Interviewer: The feature that stands out on this target, the DUF922 domain-containing protein, is a tryptophan in a strand that a binder can pair with. Near it lies a patch of aromatic side chains on the helices. Here are the two chains we start from.
Target sequence: MACRPTINQKRSIEIQQDNDAEILWHSNRKLSWNDFIGVPKEEDKGSKIAITQCQIRIIDSYWDNNLPKYRIGTYFIKSKSWTIVKDSITLSHEQLHFDIYELYTRRIREEFEKLNLKKVTDFKSYNEIYTKLVNKAIEINRQYDNEVYFNDLKQQEWITKIANQLEELKEYE
Starting binder, a 74-residue minibinder: MKLIVEATLKGKDFEFDAEYDEETKTLFLRLKTPEDRYLGATAFFAVMRKLHRILNGDDDDADLDLENFEVFEV

Modelled complex:
Amino acid sequence: MACRPTINQKRSIEIQQDNDAEILWHSNRKLSWNDFIGVPKEEDKGSKIAITQCQIRIIDSYWDNNLPKYRIGTYFIKSKSWTIVKDSITLSHEQLHFDIYELYTRRIREEFEKLNLKKVTDFKSYNEIYTKLVNKAIEINRQYDNEVYFNDLKQQEWITKIANQLEELKEYE
Amino acid sequence: MKLIVEATLKGKDFEFDAEYDEETKTLFLRLKTPEDRYLGATAFFAVMRKLHRILNGDDDDADLDLENFEVFEV
Repeated sequence: MACRPTINQKRSIEIQQDNDAEILWHSNRKLSWNDFIGVPKEEDKGSKIAITQCQIRIIDSYWDNNLPKYRIGTYFIKSKSWTIVKDSITLSHEQLHFDIYELYTRRIREEFEKLNLKKVTDFKSYNEIYTKLVNKAIEINRQYDNEVYFNDLKQQEWITKIANQLEELKEYE
Repeated sequence: MKLIVEATLKGKDFEFDAEYDEETKTLFLRLKTPEDRYLGATAFFAVMRKLHRILNGDDDDADLDLENFEVFEV
């Protein structure tokens, strides 16, 4: 072993999980319908065919050289996600919900790096950026659903757009 | 040094694992209690700042709205 991982690299590896309850977003781990183990709620029956429940989270944090560092991830919550269908088009729709949250996680990582470069230590600044971008992720996910309702061509446009934006922020994966 | 941190924010209780290295002044924090979408990140930011200031001998931030804050060495 020529080199030990740094604390940051080792901690990131240790906290990355795909388990019975949750999936941390990773480019090599796409959703399958077997990941949707939730039960439809009565209020959703008759109006929805699948639900993807995700959360952006702070996984852990640390101070290094008097600058705060926050590790952020996007989680898919298996027990709160459900489906009554098994087709690939609907699965792609649900996968993109997960991908949109990852895009905004990468945007938060980028903004936090900018704050670090400016030597900002005020945690209120980090909280404001985090809250703004989480709210934006929710808004964009709602806009996605509104635009692609019964429109496969529009869904493909969104998939391509999000894939390109994720690639632009690949260094923040 | 391994620590357990308990804090209450807006009536919700949070518990964290923490590690502090006095030589490097490195503080690590991880939430142990289930995540709360609305308060989880705020709790991280608030506890991170308060604990870091206490461990480094800095002034406490009076604007933090933590109702209970306790630190236990493991």

Designer: That tryptophan is the target's Trp63. The binder's third strand runs beside it, with Leu27 and Leu29 making backbone hydrogen bonds to target Trp63 and Ser61. The binder's first helix lies across the same strands and reaches the target's helices. Every structure and ranking we discuss is a model's prediction; no assay has tested any of it.

Interviewer: The first design pairs F28S on the binder's strand with F45Y on its helix. How does it do?

Designer: It ranks far worse, so the start stays the best design so far. Phe28 lies against target Arg11, Asp60 and Tyr62, while Phe45 sits among Ile58, Tyr70, Phe112, Phe123, Tyr126, Asn127 and Tyr130. The model can't place either new side chain reliably. Both swaps add polarity where a nonpolar ring sat, which may be the trouble, but the pair doesn't say which matters more.

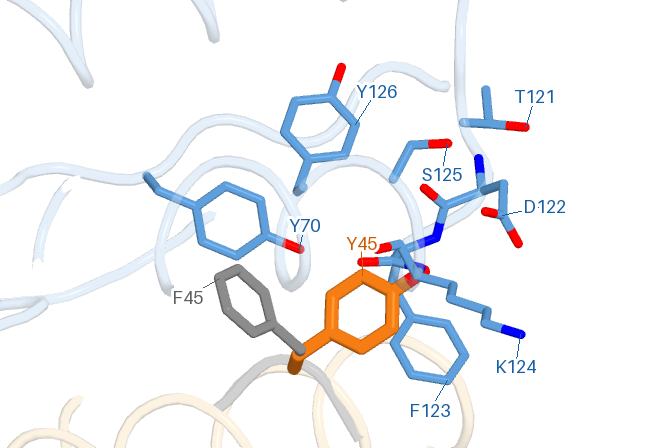
F45Y laid onto the earlier design's pose, with the old side chain gray, the new one orange, and target residues including Tyr70, Phe123 and Tyr126 blue. The close-ups each come from a single predicted structure, whose polar contacts are dashed; the discussion ignores those that don't recur across predictions.

Interviewer: Next, F28A and L29V, neighbors on the strand.

Designer: This ranks worse and is dropped. Phe28 loses its ring, and Leu29, whose backbone bonds to target Ser61, becomes a smaller residue. Neither replacement gets a dependable position. Lost nonpolar bulk is a plausible reason, though the two swaps can't be separated.

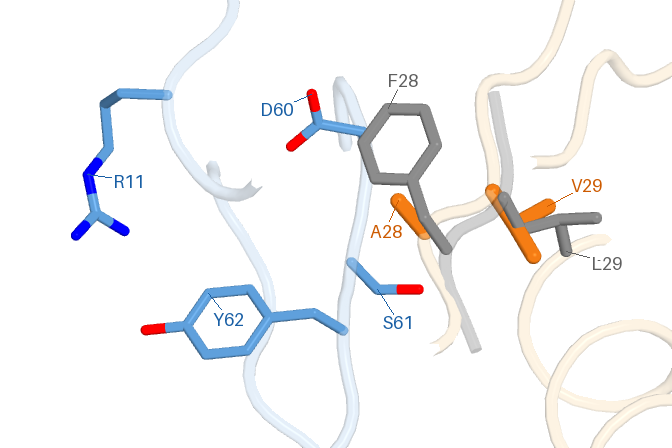
F28A and L29V beside target Arg11, Asp60, Ser61 and Tyr62.

Interviewer: What if position 28 keeps a ring, with F28Y, and loop residue Asp60 of the binder changes by D60E?

Designer: The ranking hardly moves, so the start is kept. Tyr28 gains a hydrogen bond to the target's Asp60 but gives up Phe28's contact with Arg11 and Tyr62. That trade may explain the tie. The binder's own residue 60 has no steady contact in either form.

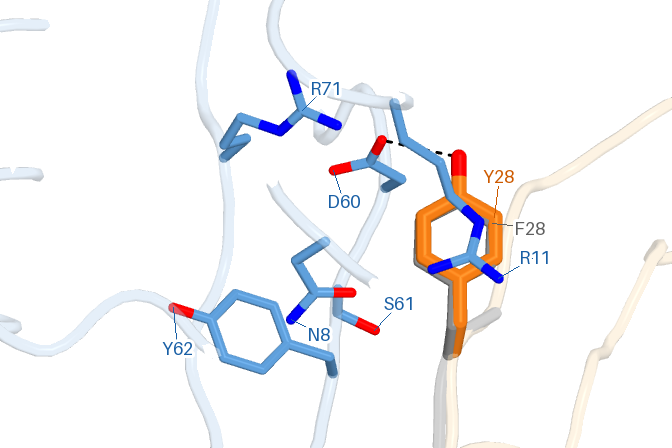
F28Y near target Arg11, Asp60 and Tyr62.

Interviewer: Now F45Y by itself.

Designer: Far worse again, and not carried forward. This time nothing else changes, so the swap alone is enough to spoil the prediction. Phe45's many contacts give way to a tyrosine with no trustworthy placement. The two side chains differ only by a hydroxyl, so the likely problem is a polar group in a mostly aromatic, nonpolar pocket.

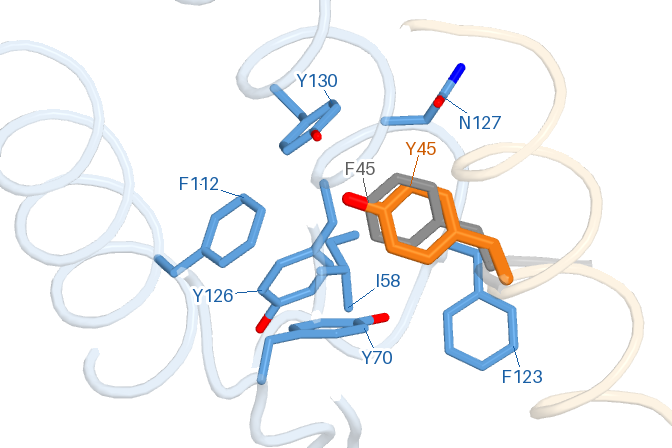
F45Y among target Ile58, Tyr70, Phe112, Phe123, Tyr126, Asn127 and Tyr130.

Interviewer: One position earlier on the helix, F44W?

Designer: It ranks far better and becomes the best design so far. Phe44 touches target Ile58, Asp60 and Ser61. Trp44 keeps those, reaches Ile59 and adds a hydrogen bond to Ser61. A larger aromatic surface that can also hydrogen-bond probably suits this stretch of strand. Nearby, Met48 now meets Pro68 and Tyr70, and Arg49 meets Asp122.

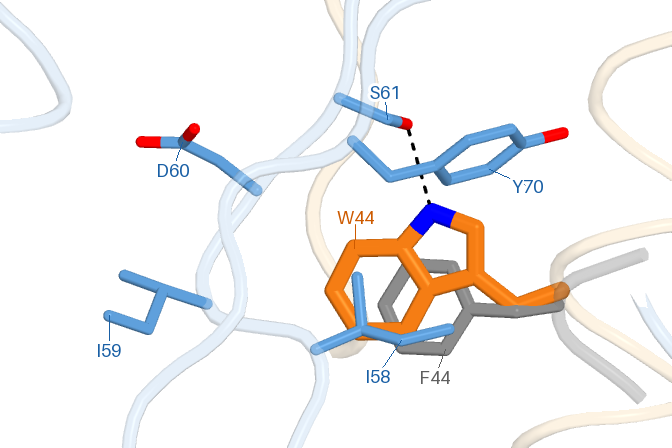
F44W against target Ile58, Ile59, Asp60, Ser61 and Tyr70.

Interviewer: Keeping Trp44, the next design combines R30P on the strand with R49K on the helix.

Designer: That ranks far worse and is set aside. Arg30 sits close to target Arg11, a like charge, while Arg49 bonds to the backbone of Thr121 and lies along Asp122 and Phe123. Neither new residue is placed with confidence. Proline lacks the backbone NH that strands use for pairing, so it is a reasonable suspect, but R49K isn't cleared.

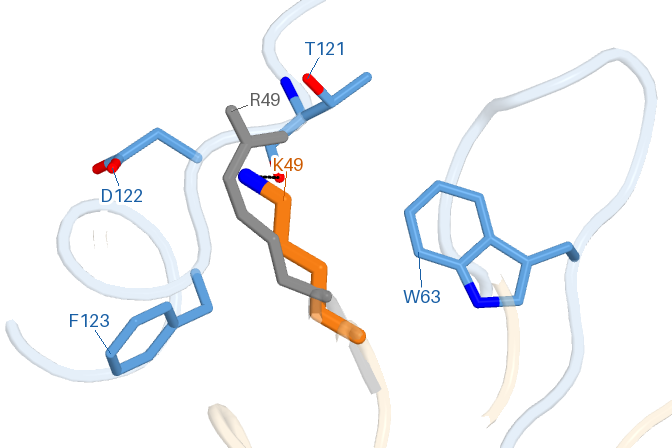
R49K near target Trp63, Thr121, Asp122 and Phe123.

Interviewer: And R30K together with W44F, which restores the original Phe44?

Designer: Far worse, so Trp44 and Arg30 stay. Lys30 rests on target Asp60. Phe44 loses Ile59 and the hydrogen bond to Ser61, and binder residues Arg37 and Tyr38 lose contacts with Thr131 and Val134 between them. Losing the larger Trp44 surface fits the result, given the earlier gain from F44W alone, but R30K could contribute.

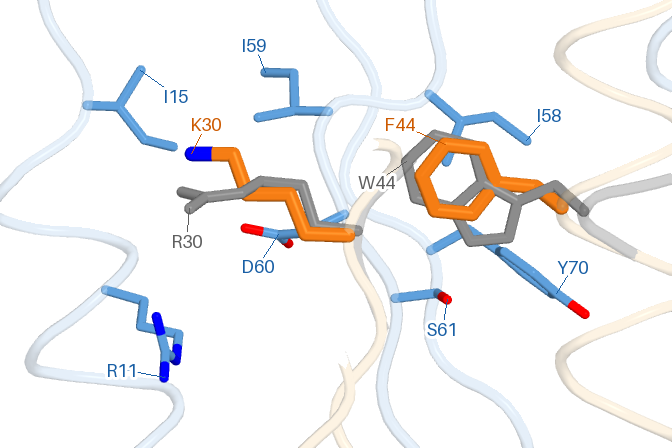
W44F and R30K near target Arg11, Ile59, Asp60 and Ser61.

Interviewer: Back to the pairing strand: L27N and L29F.

Designer: The design ranks far worse and goes no further. Leu27 bonds through its backbone to target Trp63 and also lies against that residue, while Leu29 bonds through its backbone to Ser61. With both swapped, the model fixes neither position. A polar Asn27 next to Trp63 looks like a poor match, although L29F may share the blame.

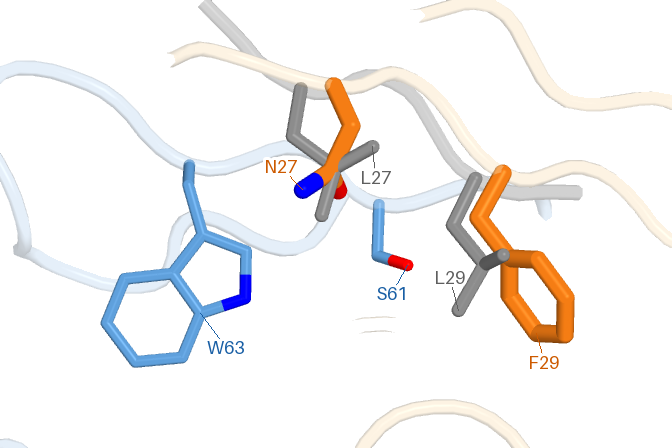
L27N and L29F beside target Ser61 and Trp63.

Interviewer: Then R30Q with M48R.

Designer: Also far worse; the best design so far is unchanged. Met48 nestles against target Ser61, Tyr62, Trp63, Pro68 and Tyr70, and its backbone bonds to Trp63. Neither Arg48 nor Gln30 has a reliable position. Putting a charge on this largely nonpolar surface is probably costly, but the pair leaves R30Q's share unknown.

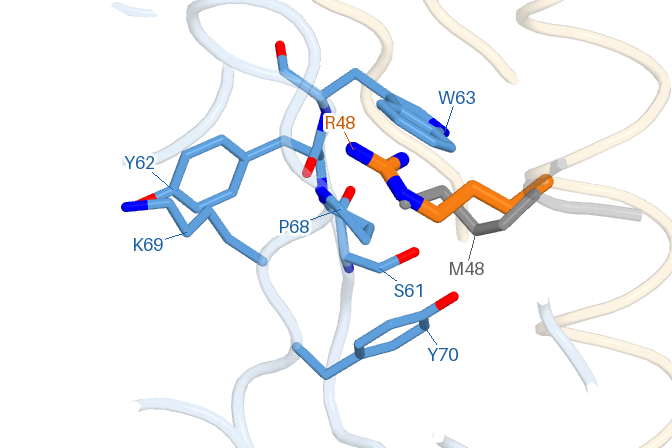
M48R laid onto the earlier design's pose, near target Tyr62, Trp63, Pro68 and Tyr70.

Interviewer: F28Y returns, now alone and alongside Trp44.

Designer: It ranks about the same, so Phe28 remains. Tyr28 keeps Phe28's contacts with target Arg11 and Asp60 and adds Ile7, without a hydrogen bond to Asp60 this time. Elsewhere, Glu35 loses Arg57, and Arg49 trades Asp122 for Trp63. Similar aromatic size probably makes the two residues interchangeable here.

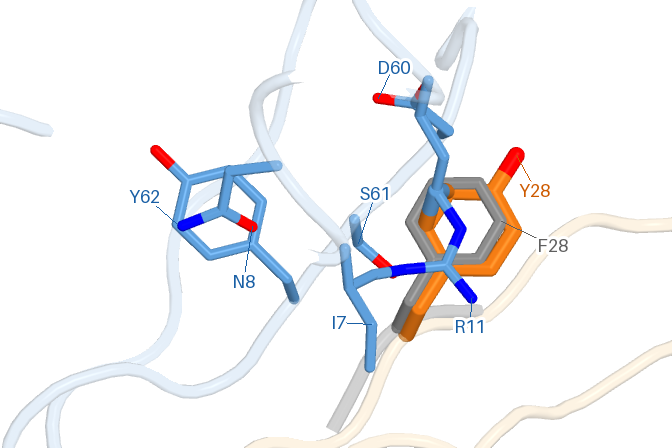
F28Y near target Ile7, Arg11, Asp60 and Tyr62.

Interviewer: What does F45Q do?

Designer: It ranks far worse and is rejected. Gln45 has no dependable pose in the pocket that Phe45 fills. A polar, non-aromatic side chain seems ill suited to surroundings rich in rings, in line with the F45Y result.

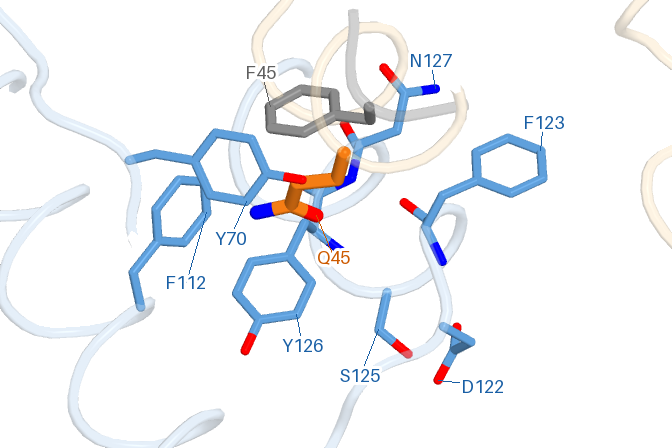
F45Q laid onto the earlier design's pose, near target Tyr70, Phe112, Phe123 and Tyr126.

Interviewer: Further along the helix, R49T with H52Y.

Designer: This pair ranks better and is the new best design so far. Thr49 gives up Arg49's bond to the backbone of Thr121 and has only marginal contact with Trp63, Thr121 and Phe123. Tyr52 keeps His52's contacts with Trp63 and Asn66 and adds a hydrogen bond to Asn66. That new bond may drive the gain, but neither swap is tested alone.

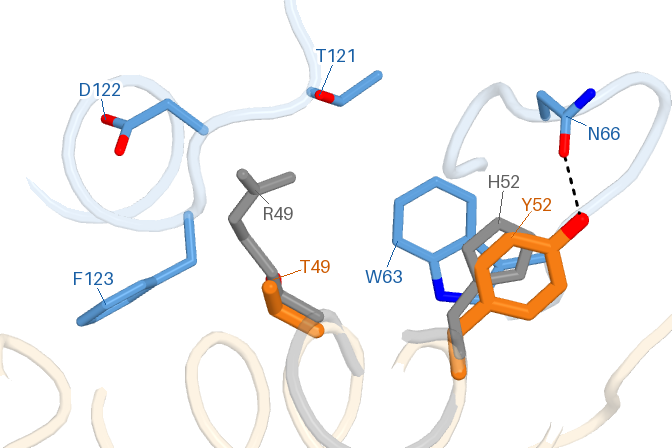
R49T and H52Y near target Trp63, Asn66, Thr121 and Phe123.

Interviewer: Can larger side chains help, with L27F and A46M?

Designer: They rank worse, so Leu27 and Ala46 stay. Phe27 retains both the backbone bond and the contact with target Trp63, and Met46 still touches Phe123. The losses lie elsewhere: Leu29's backbone bond to Ser61, Glu35's contact with Arg57, and a salt bridge from the binder's Asp63 to Lys124. The added bulk may shift the fit, but the contacts don't settle that.

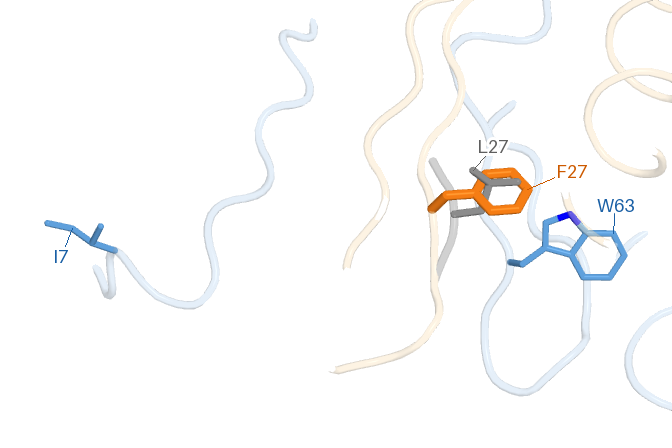
L27F near target Ile7 and Trp63.

Interviewer: Now F28L, with E35D in the loop.

Designer: Far worse, and discarded. Leu28 leaves target Arg11 and Asp60 for a faint touch on Ser61 and Tyr62. Asp35 loses Glu35's contact with Arg57, perhaps because it is shorter. Leu29's backbone bond to Ser61 disappears too. The pair can't be untangled.

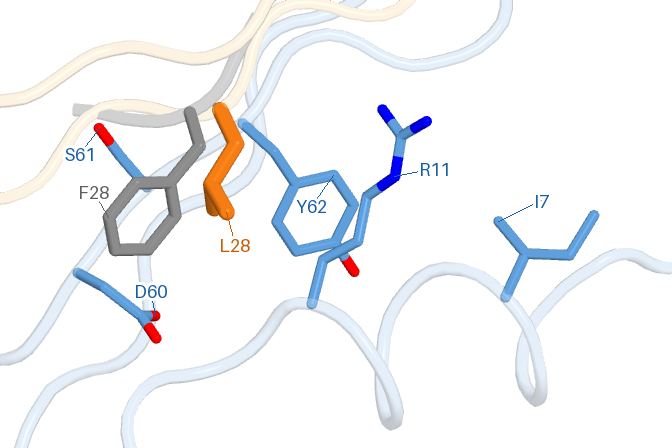
F28L near target Arg11, Asp60, Ser61 and Tyr62.

Interviewer: F28Y once more, this time with A46Q.

Designer: The pair ranks better and becomes the best design so far. Tyr28 bonds to target Asp60 but leaves Arg11, while Gln46 still touches Phe123, as Ala46 did. Leu29's bond to Ser61 is absent from this comparison, and the binder's Asp63 now sits near Asp122, a like charge. F28Y alone was neutral earlier, so A46Q or the combination may matter, but the contacts don't show how.

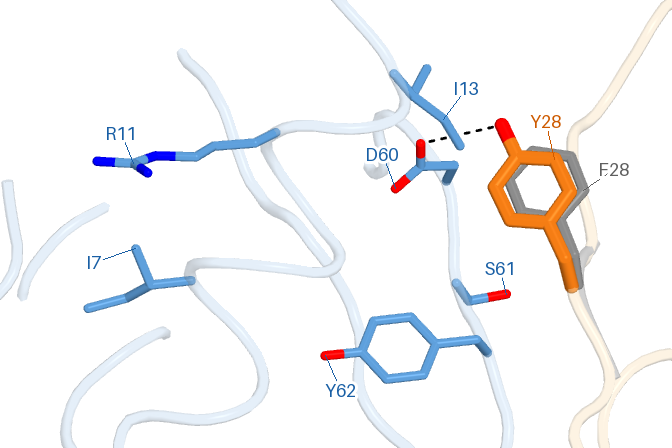
F28Y near target Arg11, Ile13, Asp60 and Tyr62.

Interviewer: And D36Y in the loop with F45M?

Designer: It ranks worse and isn't kept. Residue 36 has no steady contact before or after. Met45 holds most of Phe45's neighbors but loses Tyr130; Arg30, Glu35 and Asp63 also lose contacts. Met is nonpolar but not aromatic, which may be why it falls short, though D36Y could play a part.

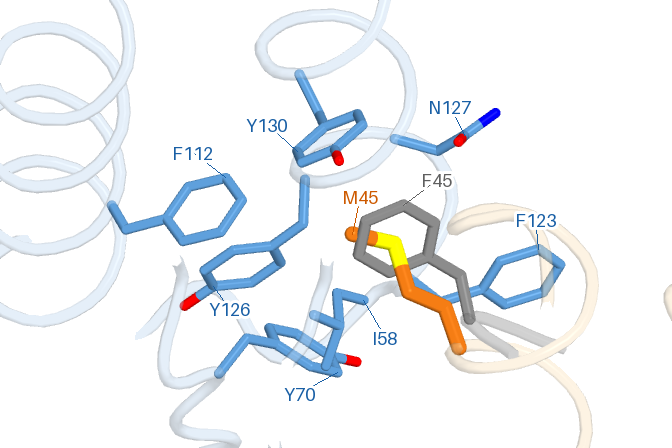
F45M among target Ile58, Phe112, Phe123, Tyr126 and Tyr130.

Interviewer: So which design ends up on top?

Designer: The one carrying F28Y, F44W, A46Q, R49T and H52Y. It ranks far better than the start, with a confidently predicted interface.
Final binder: MKLIVEATLKGKDFEFDAEYDEETKTLYLRLKTPEDRYLGATAWFQVMTKLYRILNGDDDDADLDLENFEVFEV

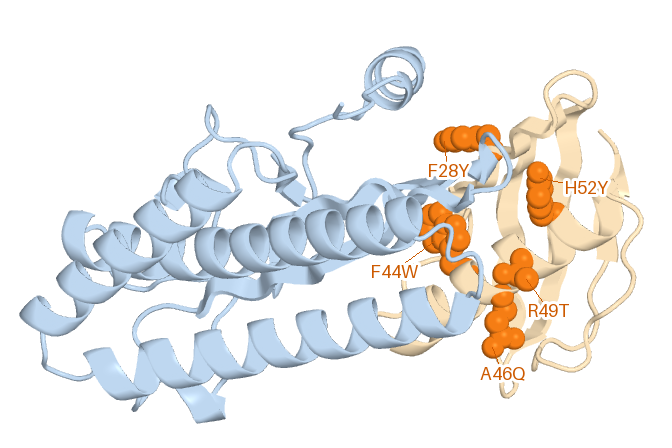
The whole final complex, with the target pale blue, the binder pale orange, and the side chains that differ from the start as orange spheres.

Interviewer: What, then, does this target want from a binder?

Designer: The predictions favor a strand that pairs with target Ser61 and Trp63, with leucine at 27 and 29; every replacement tried there sits in a pair that ranks worse. Position 28 favors an aromatic ring, Phe or Tyr, over the smaller or non-aromatic residues tried.

On the helix, position 45 has the clearest demand: Phe, because Tyr or Gln alone ranks far worse and Met, in a pair, also falls short. Position 44 favors Trp, which covers Ile58 to Ser61. Met48 suits the nonpolar surface around Trp63 and Tyr70, where a charge is best avoided, though M48R is only seen in a pair. Tyr52, bonding to Asn66, looks favorable, with Thr49 tolerated beside it; Gln46 is acceptable near Phe123, its benefit unproven.

Arg30 is worth leaving alone, since Pro, Lys and Gln all appear in designs that rank far worse, but always with a second swap. Above all, the predictions favor keeping polar groups out of the pocket around Phe45.